# Mutations in a nanobody against a lipocalin-like domain-containing protein

The target was a lipocalin-like domain-containing protein from Lentilactobacillus: MKKWKLLLGMIALSLGLVFTFNNSTNVNAASWHRGTPIALRGHWKQKTYISDGNSKTVYYNKISITQKMVEADYFGSMPDEFTHIRWRKLNHNTYLLHARRFIDGYNHKIHKLTIRRTSRNRMYLHLDGHSYLSNRHKEFIKY

The starting nanobody, numbered sequentially along its chain, was: EVQLVESGGGVVQPGGSLRLSCVASRISISNNVMAWYRQTPGNQRDWLATILPRGTAYYADSVKGRFTVSRDNAKNTVYLQMNSLRPEDTALYYCRDEYNNYWGQGTLVTVSS

All structures and binding effects described here were computed, not measured.

## A57P, E98D and Y99F

Relative to the starting baseline, A57P in CDR2 with E98D and Y99F in CDR3 made the predicted interaction stronger. Residue 57 made no lasting contact in either form. D98 still packed against target Y59, losing a hydrogen bond to it but no longer crowding the like charge of target D73. F99 gave up a hydrogen bond to the target's V58 backbone and only grazed its K62. Reduced repulsion may have helped, although no mutation was isolated. All three entered the baseline.

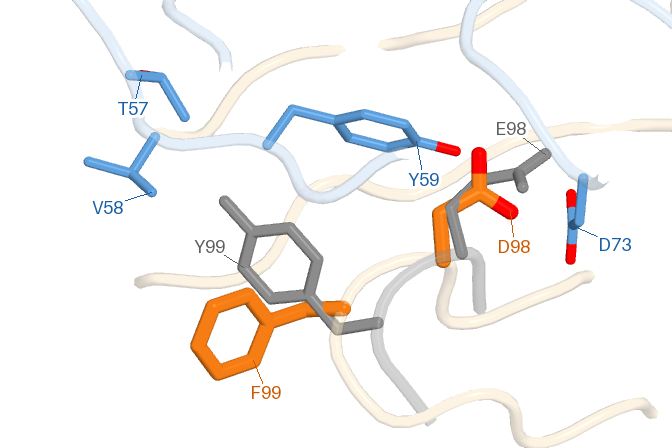
E98D and Y99F (old side chains gray, new orange) with target T57, V58, Y59 and D73 (blue). In every panel, a dashed line is a polar contact in that particular model; a bond that most other predictions lack is treated as absent in the text.

## R54H

With R54H in CDR2, predicted affinity fell sharply. R54 had lain against target D52 and S55, with a backbone hydrogen bond to D52 and another bond to S55. The mutant could not be placed reliably, perhaps because histidine lacks arginine's reach and dependable positive charge.

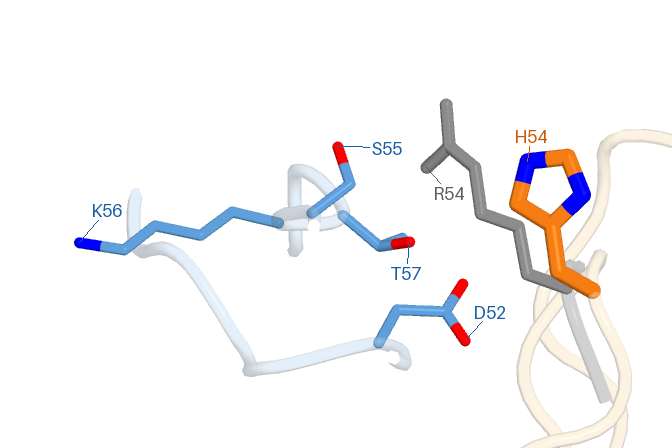
R54H overlaid on the baseline pose, with target D52, S55, K56 and T57.

## L52Y, T56Q and R96N

With L52Y and T56Q in CDR2 and R96N in CDR3, the nanobody was predicted to be a far inferior binder. L52 had packed against target I50 and D52, T56 had hydrogen-bonded to target D52 and the G53 backbone, and R96 had formed a salt bridge with target D73. Neutral asparagine cannot form that bridge, but no trustworthy pose emerged and the three effects could not be separated.

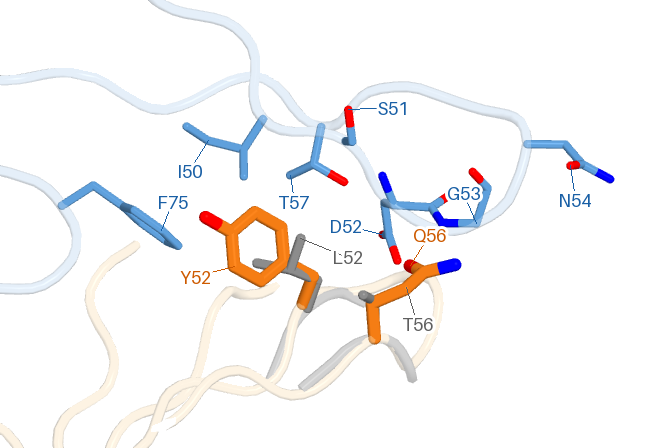
L52Y and T56Q overlaid on the baseline pose, near target I50, D52, G53 and F75.

## N31T

The mutant carrying N31T in CDR1 far outperformed the baseline in predicted binding and replaced it. Neither side chain touched the target consistently. Elsewhere, framework R45 gained packing against target F102. An indirect effect on loop shape was possible, but local contacts did not explain the gain.

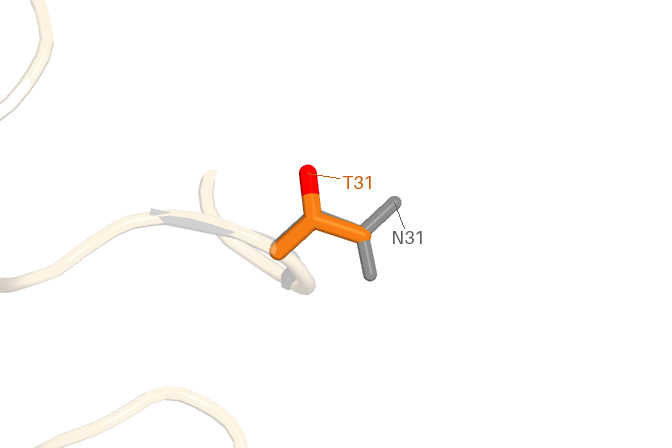
N31T, with the previous binder overlaid on the new pose and no target residue near enough to draw.

## P53H, Y58W and D98Y

Relative to the baseline, P53H and Y58W in CDR2 with D98Y in CDR3 made the modelled interaction much weaker. P53 had rested on target T57, and D98 on target Y59. Y58 had packed against target I50 and F75 and hydrogen-bonded to the S51 backbone. Three larger side chains may have overcrowded the site, though the mutant's placement was uncertain.

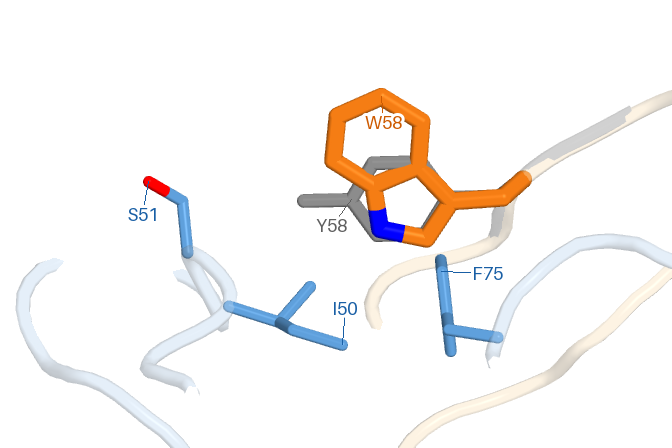
Y58W overlaid on the baseline pose, with target I50, S51 and F75.

## T50L, P53N and R96H

With T50L and P53N in CDR2 and R96H in CDR3, computed affinity dropped steeply. The original residues had contacted target F75, T57 and D73, respectively, and the mutant had no convincing pose. Losing proline's rigidity or arginine's salt bridge could have contributed, as could leucine's extra bulk.

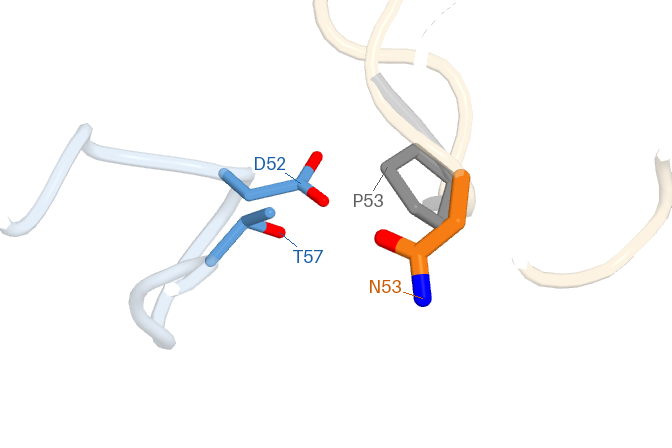
P53N overlaid on the baseline pose, with target D52 and T57.

## L52T

With L52T installed in CDR2, the nanobody was expected to be a much poorer binder. Threonine kept leucine's packing against target I50 and D52, and added a T57 contact and a hydrogen bond to D52, but no longer reached F75. The pose shifted: framework Y37 and R45 left target M78, and R45 also left target F102. New contacts from binder V33, Q44 and D98 apparently did not compensate, suggesting that leucine's hydrophobic bulk helped seat the loop.

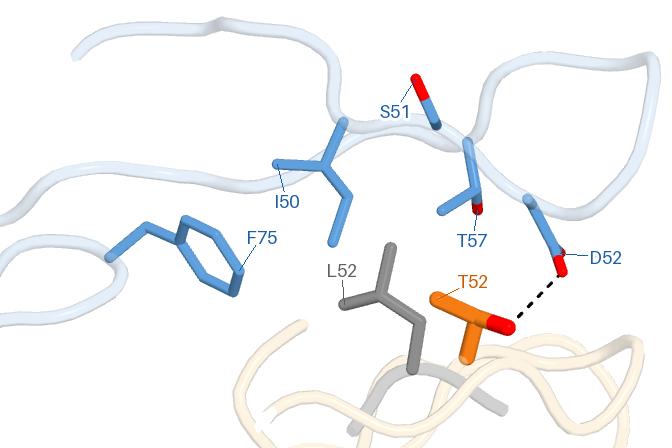
L52T with target I50, D52, T57 and F75.

## R54W

The R54W mutant fell far short of the baseline in predicted binding. No reliable pose was found. A rigid, uncharged indole probably suited the polar patch at target D52 and S55 less well than the flexible arginine had.

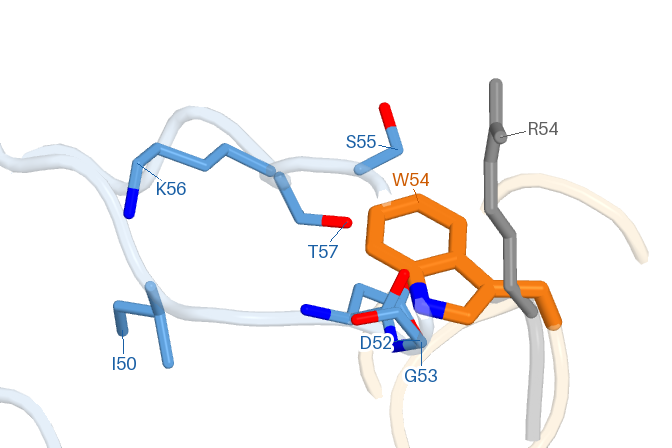
R54W overlaid on the baseline pose, near target D52, G53, S55 and T57.

## N101F

Relative to the baseline, N101F in CDR3 greatly weakened the predicted interaction. N101 had only brushed target D73, whereas F101 packed against target K62 and the binder moved. Accommodating the ring may have drawn it out of a better orientation.

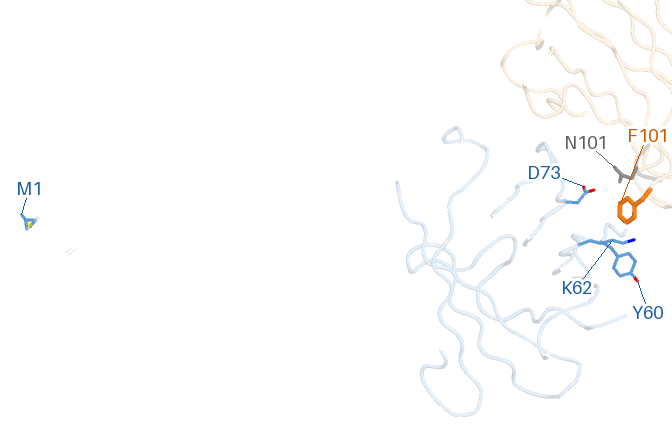
N101F with target M1, Y60, K62 and D73.

## T31N, R54G and N101S

With T31N, R54G and N101S, one in each CDR, modelled affinity fell markedly. G54 kept the backbone hydrogen bond to target D52 but lost the packing against D52 and S55. S101 skimmed target K62 and D73, while N31 stayed off the interface. Framework R45 lost the target F102 contact that had appeared with N31T. Both that reversion and the missing arginine were plausible causes.

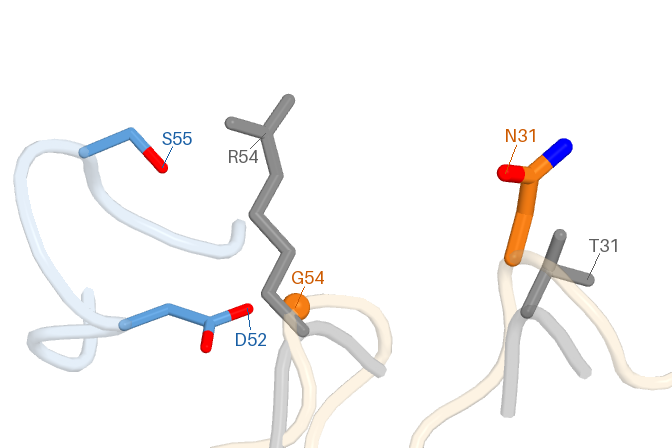
R54G and T31N with target D52 and S55.

## Y102M

With Y102M in CDR3, the nanobody was predicted to be a far worse binder. Neither residue held a target contact, yet the pose shifted. Framework Y37 and R45 lost their packing on the target's M78/F102 patch, and binder R96 approached the like charge of target K62. Y102 may therefore have supported the binder's own conformation.

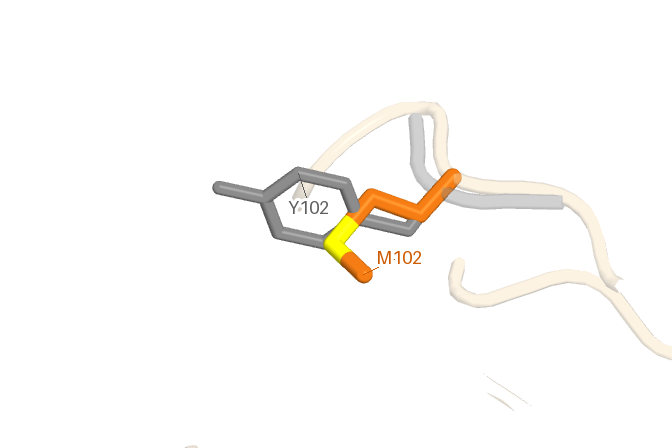
Y102M, with the previous binder overlaid on the new pose and no target residue near enough to draw.

## T31N, P57A and D98K

The mutant carrying the reversions T31N and P57A together with D98K greatly underperformed the baseline in computed binding. K98 retained packing against target Y59 and added hydrogen bonds to Y59 and the Y74 backbone, plus a salt bridge with target D73. Residues 31 and 57 still made no stable contact. These contacts did not explain the loss; the reversions may have outweighed any benefit from lysine.

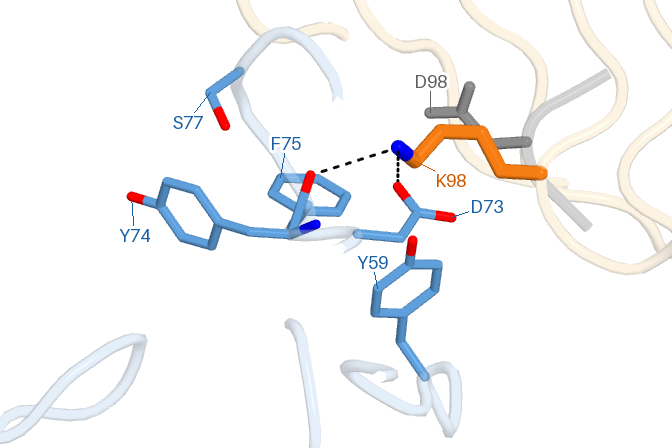
D98K with target Y59, D73, Y74, F75 and S77.

## R54G

Relative to the baseline, R54G alone made the predicted interaction much weaker. The backbone hydrogen bond to target D52 survived, but packing against D52 and S55 vanished. The binder shifted, its T56 losing a backbone hydrogen bond to D52 and its R45 leaving target M78 and F102, although its Q44 reached F102. The arginine side chain thus appeared to steady the wider interface.

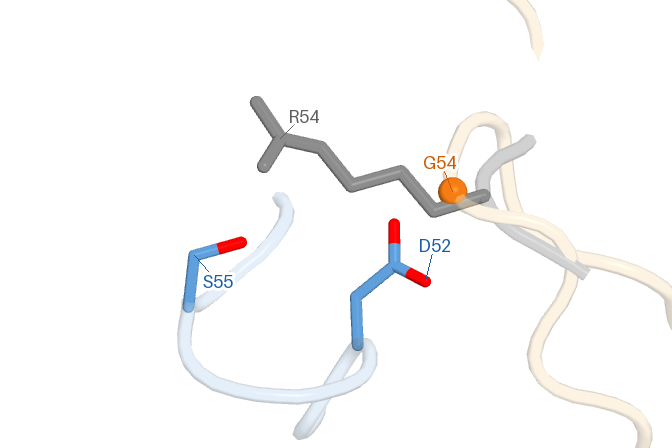
R54G with target D52 and S55.

## R54T, T56Y and D98Y

With R54T, T56Y and D98Y, expected affinity declined sharply. The mutant had no dependable pose. R54 and T56 had jointly gripped target D52, and tyrosine at 56 was probably too large to reproduce threonine's hydrogen bonds. The effect of D98Y, beside target Y59, could not be separated.

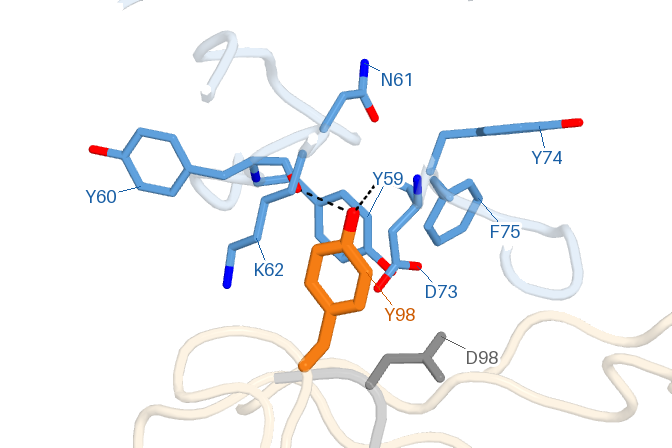
D98Y near target Y59, K62, D73 and F75.

## R54T

With only R54T installed, the nanobody was modelled as a greatly inferior binder. Its placement was unresolved. Threonine, though polar, presumably could not extend along target D52 and S55 as arginine had.

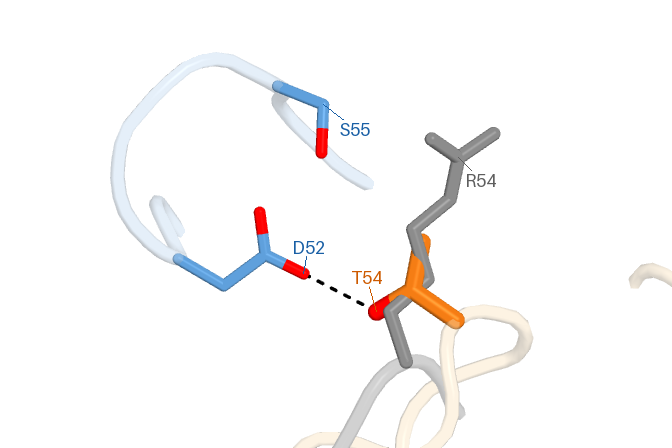
R54T with target D52 and S55.

## P53G

The P53G mutant trailed the baseline by a wide margin in predicted binding. It lacked the ring that had rested on target T57 and could not be positioned with confidence. Glycine may also have loosened CDR2 between the contacting residues L52 and R54.

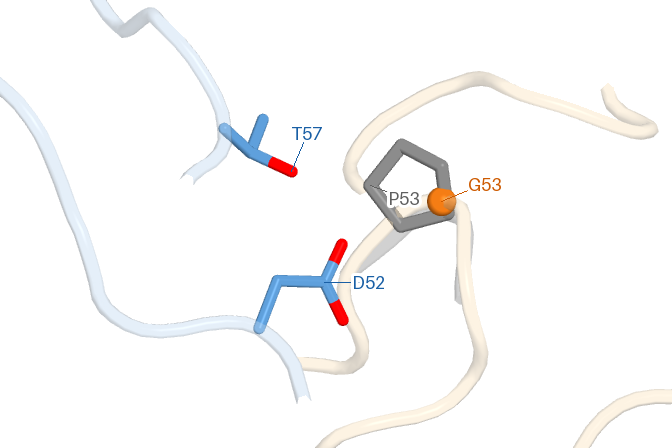
P53G with target D52 and T57.

## N31T, A57P, E98D and Y99F together

The best design carried these four mutations. It was predicted to bind far better than the starting nanobody, with moderate confidence in its interface.

Its sequence was: EVQLVESGGGVVQPGGSLRLSCVASRISISTNVMAWYRQTPGNQRDWLATILPRGTPYYADSVKGRFTVSRDNAKNTVYLQMNSLRPEDTALYYCRDDFNNYWGQGTLVTVSS

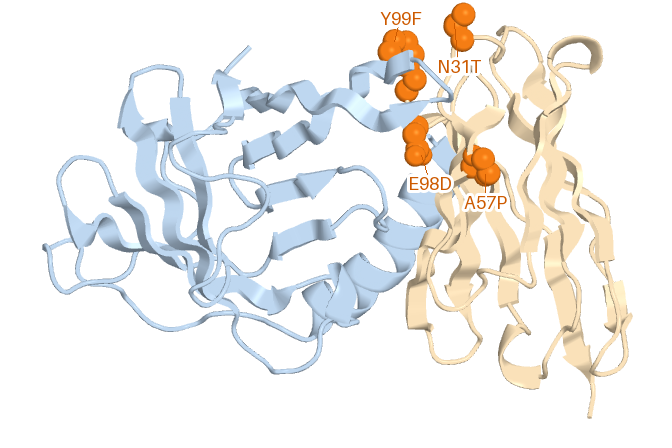
The final complex, with the target pale blue, the binder pale orange and the side chains from N31T, A57P, E98D and Y99F as orange spheres.

The predictions favored a closely fitted CDR2: hydrophobic L52 and aromatic Y58 against target I50 and F75, rigid P53 on target T57, and long, positive R54 with small, hydrogen-bonding T56 at target D52. Single mutants supported the preferences at 52, 53 and 54, whereas 56 and 58 changed only in combinations. In CDR3, also on evidence from combinations, they favored positive R96 opposite target D73 and short D98 against target Y59. Framework Y37, R45, W47 and W103 supplied large side chains for packing across target G76 to P79 and F102.

Away from direct contact, the predictions favored keeping T31 and Y102. They argued against replacing R54, shrinking L52, making position 53 flexible or placing phenylalanine at 101, and against gaining local contacts at the cost of framework packing on target M78 and F102.